# Fitting a helical minibinder to a DUF559 domain

The starting design was a 64-residue helical minibinder that lay with its second and third helices against a bacterial DUF559 domain-containing protein. All structures and outcomes here were computed rather than measured, and real binding may differ.

Target sequence: MKPLARQMRREPTAAENRLWQRLKNKQILGYKFRRQHAIDRFIVDFICNQAQLVIEVDGEIHDYTQQQDGIRQEFLESLGLRVIRFRNEEVLEHIDGVVEEIVRYLEQNPTP

Starting binder: MREIFEELLEKAKRDSKSLRELYRIARKGKKELEKNPDDPEFRRFYRWFQRRLFEVVMERSEAQ

Predicted starting complex, target first:
């Protein structure tokens, strides 16, 4: 299988900006999140290295091909990363619920 | 043994062939866990390996 080309950083969406306002500056349990962060050839929306947690905010059904999504997901998971996804609608309309879900994942230690 | 993997992990910080081999090992380990989920010793080793590989990948990404 031919590897995907290197991803490029893009302009953040409104939903991404909204979630960042809640993640930045270690606001959630003291965890540091980074946005638009490179991991090998891929760029993830948000990552917390300490928790090995990747957060993706997906807006459109057709943003990526299913094959490219599968390759990317498998790669991230092979590094021990947990990947959680929220729709733009959830972030824009239910941000407190999104944050509560993120807190639940942060409270689950992925490694001993 | 962890020592053998530590040598390969250290080399992979700069050597793309070593990094590709580690990726192959990571994929094989994931499949082994799926086949034999009730092996806590292997699971503990694999989690250690994944964490170390992640650190190498992040170090290389920051160096670019």
């Amino acid at each position: 299988m031919k590897p995907l080309a290197r991803q490029m950083r893009r302009e953040p969406t409104a939903a991404e900006n909204r979630l960042w306002q809640r993640l930045k500056n270690k606001q959630i349990l003291g965890y540091k999140f980074r946005r638009q962060h490179a991991i090998d050839r891929f760029i993830v929306d948000f990552i917390c290295n300490q928790a090995q947690l990747v957060i993706e905010v997906d807006g459109e059904i057709h943003d990526y091909t299913q094959q490219q999504d599968g390759i990317r997901q498998e790669f991230l998971e092979s590094l021990g990363l947990r990947v959680i996804r929220f729709r733009n609608e959830e972030v824009l309309e239910h941000i407190d619920g999104v944050v509560e879900e993120i807190v639940r994942y942060l409270e689950q230690n992925p490694t001993p | 043994m962890r020592e053998i993997f530590e040598e390969l992990l250290e080399k992979a910080k700069r050597d793309s062939k070593s990094l590709r081999e580690l990726y192959r090992i990571a994929r094989k380990g994931k499949k082994e866990l799926e086949k034999n989920p009730d092996d806590p010793e292997f699971r503990r080793f694999y989690r250690w390996f994944q964490r170390r590989l992640f650190e190498v990948v992040m170090e290389r990404s920051e160096a670019q």

The binder's third helix made most of the contacts. Its Gln50 hydrogen-bonded to the target backbone at Glu77 and Ser78, Leu53 and Val57 rested on target Leu79, and Phe54 met target Ile47, Asn49 and Leu81. Farther along, Met58 touched target His37 and Ile39, and Glu62 formed a salt bridge with target Arg34. From the second helix, Tyr23 reached target Asp40, Phe75 and Leu79.

1. With Gln50Tyr/Glu62Leu, recognition of the target was predicted to deteriorate sharply from the starting design. No reliable binding arrangement emerged. The swaps removed both the amide that bonded to the target backbone and the charge that paired with target Arg34, so either loss could have been responsible.

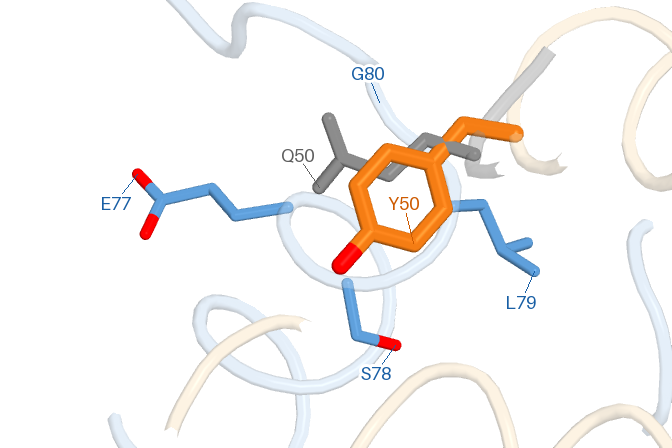
Gln50Tyr near target Glu77, Ser78, Leu79 and Gly80, with the old side chain in gray, the new one in orange and target residues in blue. Only one of the repeated predictions is pictured each time, with dashes for its possible hydrogen bonds; some don't hold up in repeat predictions, and the text doesn't count them.

2. The effect of Leu53Arg on modelled binding was strongly detrimental. Leucine had rested against target Leu79, whereas the arginine version could not be placed with confidence. Pressing a charged group against a hydrocarbon side chain probably cost too much.

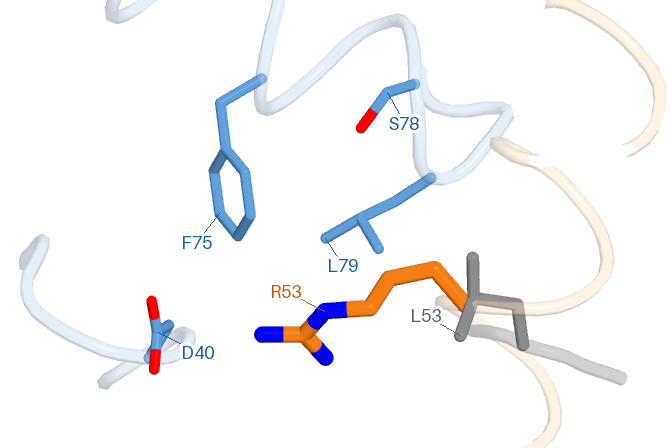
Leu53Arg with target Asp40, Phe75, Ser78 and Leu79.

3. The complex bearing Arg47Phe was predicted to be looser than the starting one. Binder Arg47 had only grazed target Thr111 and Pro112, and phenylalanine found no lasting partner. Contacts from binder Gln50 to target Gly80 and from binder Gln64 to target Arg6 also disappeared, perhaps reflecting a small shift.

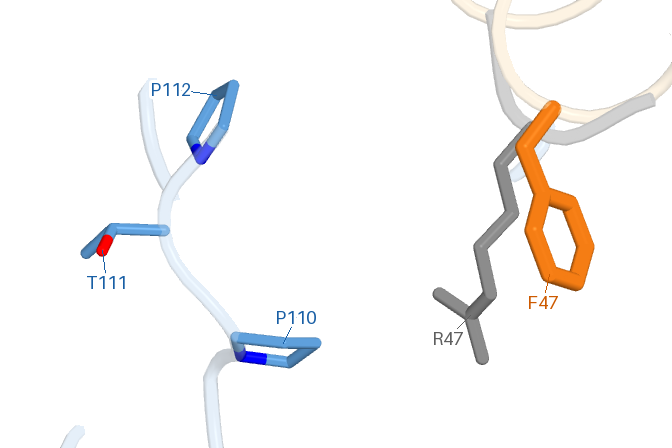
Arg47Phe with target Pro110, Thr111 and Pro112.

4. For predicted binding, Phe54Tyr was detrimental. The ring kept its contacts with target Ile47, Asn49 and Leu81 and added a hydrogen bond to Asn49. That bond may not have repaid the cost of fitting a polar hydroxyl into a partly hydrophobic site.

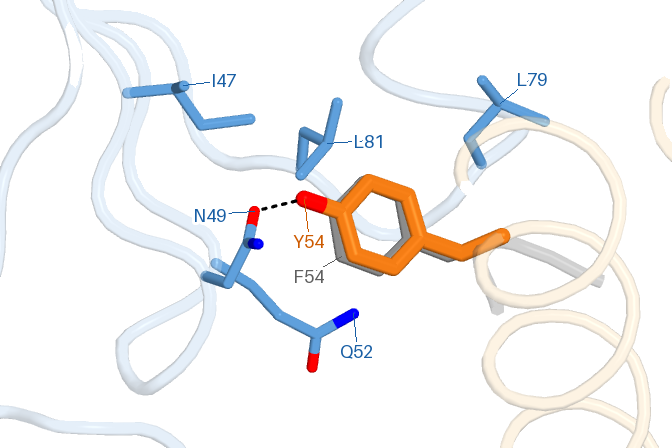
Phe54Tyr with target Ile47, Asn49, Gln52, Leu79 and Leu81.

5. With Gln50Ser/Leu53Lys, recognition was expected to fall steeply. The candidate had no dependable placement on the target. Serine may have been too short to reach the backbone as glutamine had, while lysine, like arginine before it, brought charge to the position facing target Leu79.

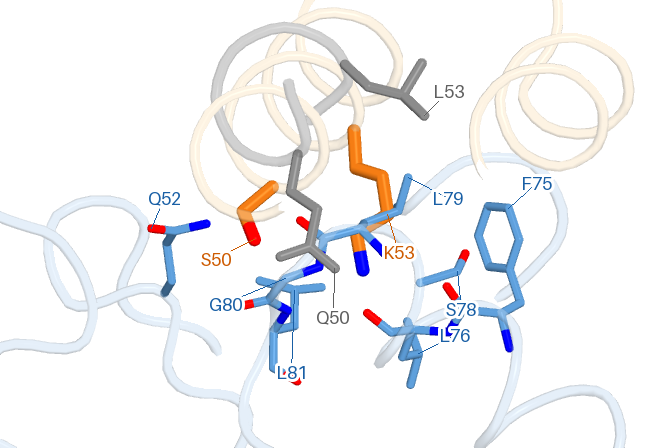
Gln50Ser/Leu53Lys laid onto the earlier design's pose, with target Gln52, Phe75, Leu76 and Ser78 through Leu81.

6. The effect of Arg27Gln/Phe54Leu on computed binding was strongly favorable. Leucine kept target Asn49 and Leu81 but gave up Ile47, and glutamine brushed target Phe75 and Ser78 where arginine had held no stable contact. Binder Ala26 and Lys30 now met target Ser78, and Met58 reached target Arg34, although the Val57 contact with target Leu79 and the Gln64 bond to target Arg6 were lost. The smaller side chains may have let the helices settle differently, but neither was tested alone. This became the best design so far.

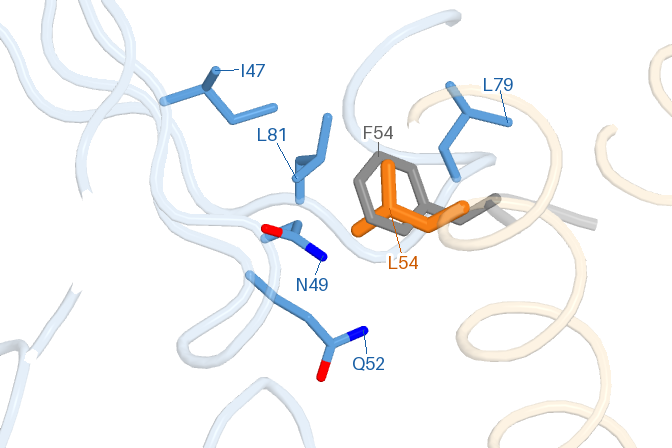
Phe54Leu with target Ile47, Asn49, Gln52, Leu79 and Leu81.

7. The complex bearing Lys30Phe/Met58Phe was predicted to be much looser than with the best design so far. Lysine had lain against target Glu77 and Ser78, and methionine against target Arg34, His37, Ile47 and Asn49. With two rigid rings replacing these flexible chains, no convincing arrangement was found, and this candidate alone could not show which mattered.

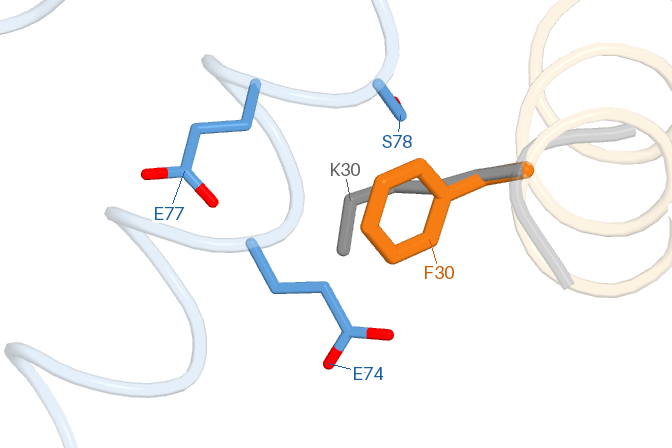
Lys30Phe laid onto the earlier design's pose, with target Glu74, Glu77 and Ser78.

8. For modelled binding, Met58Phe alone was about neutral. The ring touched the same target residues as methionine. Binder Tyr46 gained a hydrogen bond to the backbone of target Ser78, while binder Ser61 lost one to that of target Ala38. The swap was not kept, but it pointed to Lys30Phe as the likely problem in the previous candidate.

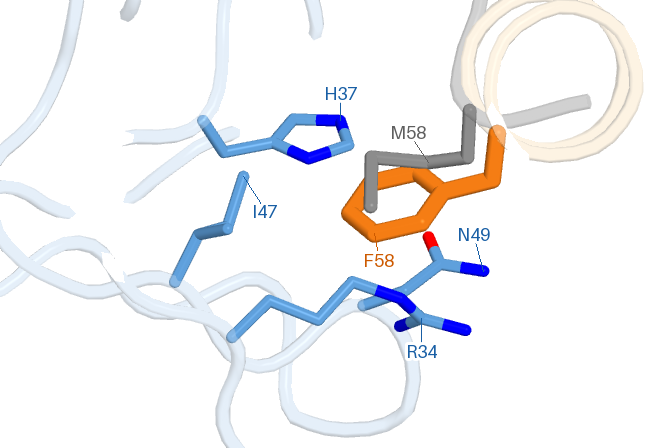
Met58Phe with target Arg34, His37, Ile47 and Asn49.

9. With Tyr46His/Gln50Lys, recognition was predicted to deteriorate greatly. Lysine still lay on target Leu79 and Gly80 but lacked glutamine's hydrogen bond to the Ser78 backbone. Histidine lost tyrosine's light touch on that serine, and binder Ala26 lost contact with it too. Together, the swaps seemed to loosen the hold on this end of the target's helix.

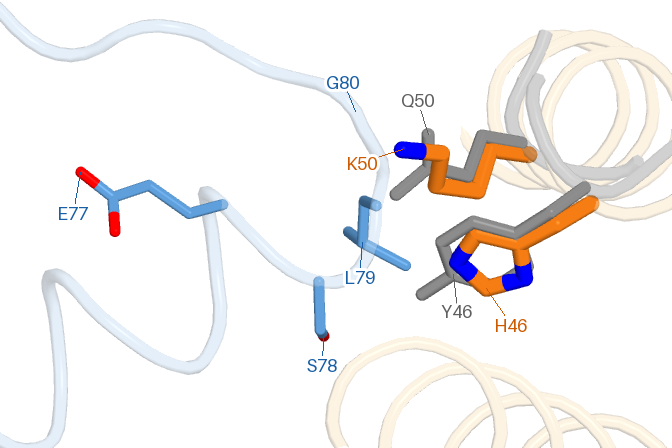
Tyr46His/Gln50Lys with target Glu77, Ser78, Leu79 and Gly80.

10. The effect of Lys30Glu on expected binding was severely detrimental. Lysine had sat against target Glu77 and Ser78, close to Glu74, and reversing its charge left no trustworthy placement. Repulsion from the target's two glutamates was a plausible cause.

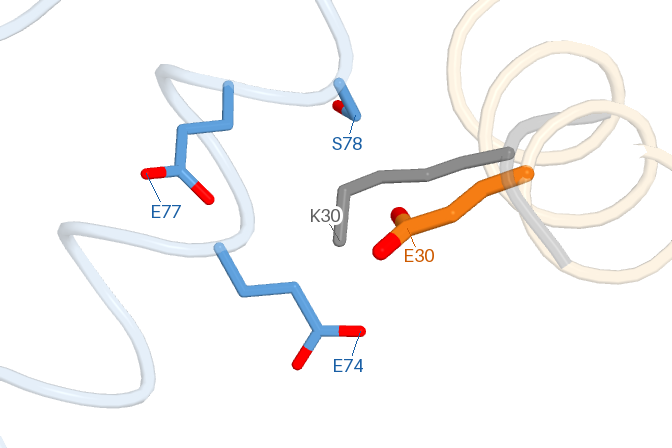
Lys30Glu laid onto the earlier design's pose, with target Glu74, Glu77 and Ser78.

11. The complex bearing Arg47Leu was computed to be looser than with the best design so far. Arginine had just skimmed target Thr111, and leucine made no persistent contact. Both hydrophobic replacements had now fared worse here, which such faint contacts did not explain.

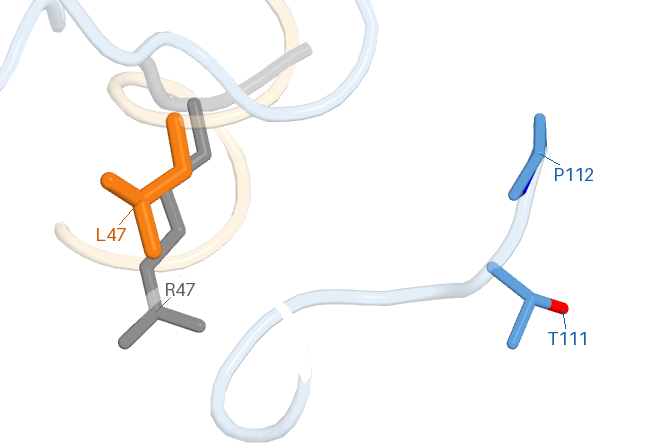
Arg47Leu with target Thr111 and Pro112.

12. For predicted binding, Glu55Asn/Met58Phe was beneficial. Asparagine hydrogen-bonded to target Asn49, where glutamate had lacked a steady partner, and binder Arg51 gained bonds to that residue's side chain and backbone. Phe58 kept methionine's neighbors, and binder Tyr46 again bonded to target Ser78. Since Met58Phe alone had been neutral, Asn55 probably made the difference, possibly with the ring's help. Both swaps were carried forward.

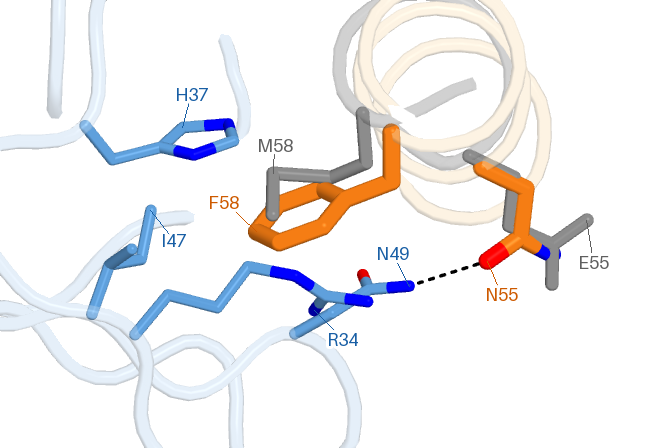
Glu55Asn/Met58Phe with target Arg34, His37, Ile47 and Asn49.

13. With Lys30Tyr, recognition was expected to fall far below that of the best design so far. Tyrosine touched target Glu74, Glu77 and Ser78 and hydrogen-bonded to Glu77, but lysine's salt bridge to Glu77 was gone. Taken with the phenylalanine and glutamate results, this suggested that positive charge mattered more here than added surface.

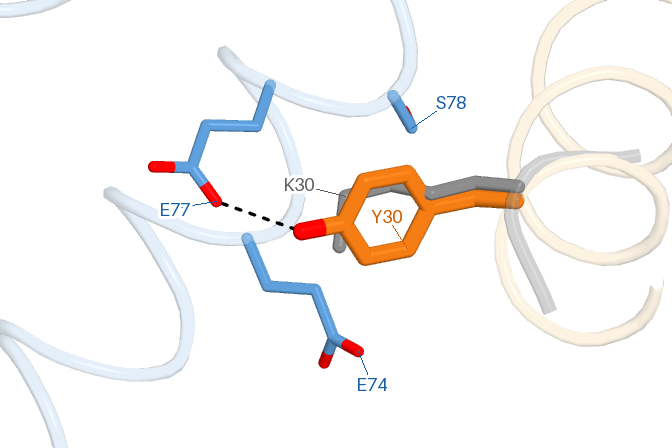
Lys30Tyr with target Glu74, Glu77 and Ser78.

14. The effect of Gln50Asn/Leu54Arg on modelled binding was highly detrimental. No credible arrangement remained. Asparagine offered glutamine's amide on a shorter chain, perhaps out of reach of the target backbone, and arginine put a bulky charge where leucine had met target Asn49, Gln52 and Leu81. Their effects could not be separated.

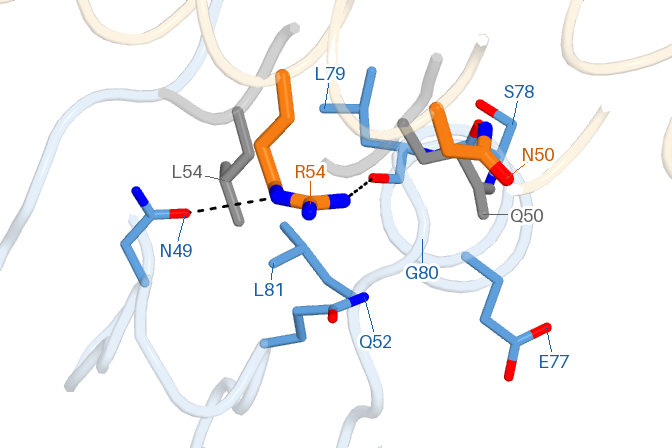
Gln50Asn/Leu54Arg with target Asn49, Gln52 and Glu77 through Leu81.

15. The complex bearing Gln27Phe was predicted to be about as tight as with the best design so far. The ring extended glutamine's contact with target Ser78 to Glu74 and Phe75, and other contacts appeared, including a hydrogen bond from binder Tyr23 to target Asp40. These additions brought no clear gain, and glutamine stayed.

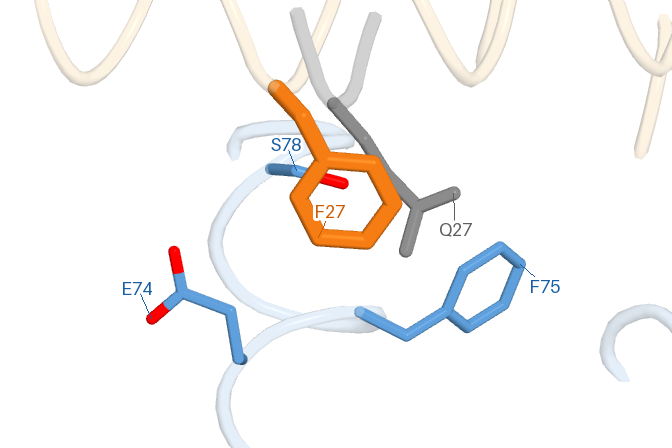
Gln27Phe with target Glu74, Phe75 and Ser78.

16. For computed binding, Glu62Asp was beneficial. Aspartate kept the salt bridge to target Arg34, while binder Gln50 lost its bond to the backbone of target Glu77 and retained the one to Ser78. A shorter acid may hold the charge pair with less freedom to move, though the contacts did not account for the gain. The swap was kept.

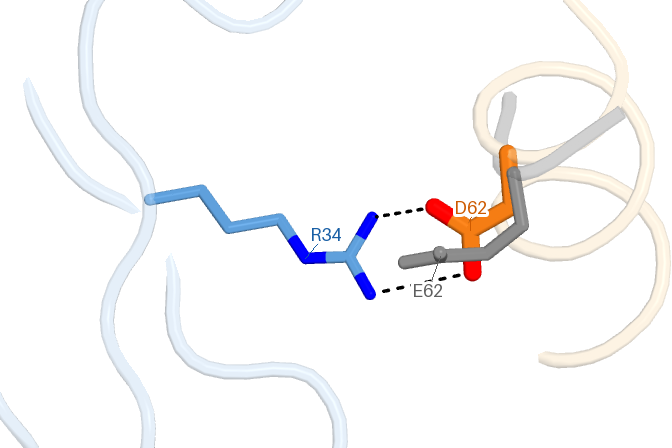
Glu62Asp with target Arg34.

That candidate was the best overall. It carried Arg27Gln/Phe54Leu/Glu55Asn/Met58Phe/Glu62Asp, had a confidently modelled interface and was predicted to bind far better than the starting design.

Final binder: MREIFEELLEKAKRDSKSLRELYRIAQKGKKELEKNPDDPEFRRFYRWFQRRLLNVVFERSDAQ

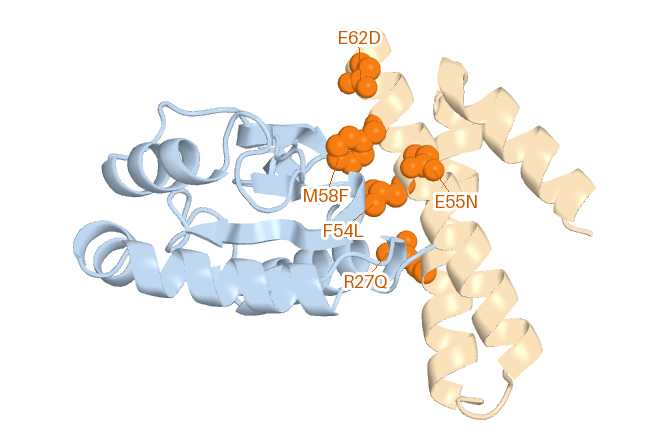
The whole final complex, with the target in pale blue, the binder in pale orange and the side chains that differ from the start as orange spheres.

For this target, the predictions favored a hydrophobic center, with binder Leu53 on target Leu79, Leu54 on target Leu81 and Tyr23 alongside. Position 58 accepted methionine or phenylalanine against target His37 and Ile47. Around that center, they favored neutral amides: Asn55 working with Arg51 on target Asn49, and Gln50 on the backbone of target Ser78, although Gln50 was only ever replaced together with another residue. At the flanks they favored complementary charges, with Lys30 facing target Glu74 and Glu77, and an acid at 62, preferably aspartate, facing target Arg34.

The predictions disfavored positive charge at binder position 53 and probably 54, tyrosine at 54, acidic or aromatic residues at 30, and hydrophobic replacements for Arg47. Position 27 tolerated either glutamine or phenylalanine, one of several cases in which extra contacts did not mean tighter predicted binding.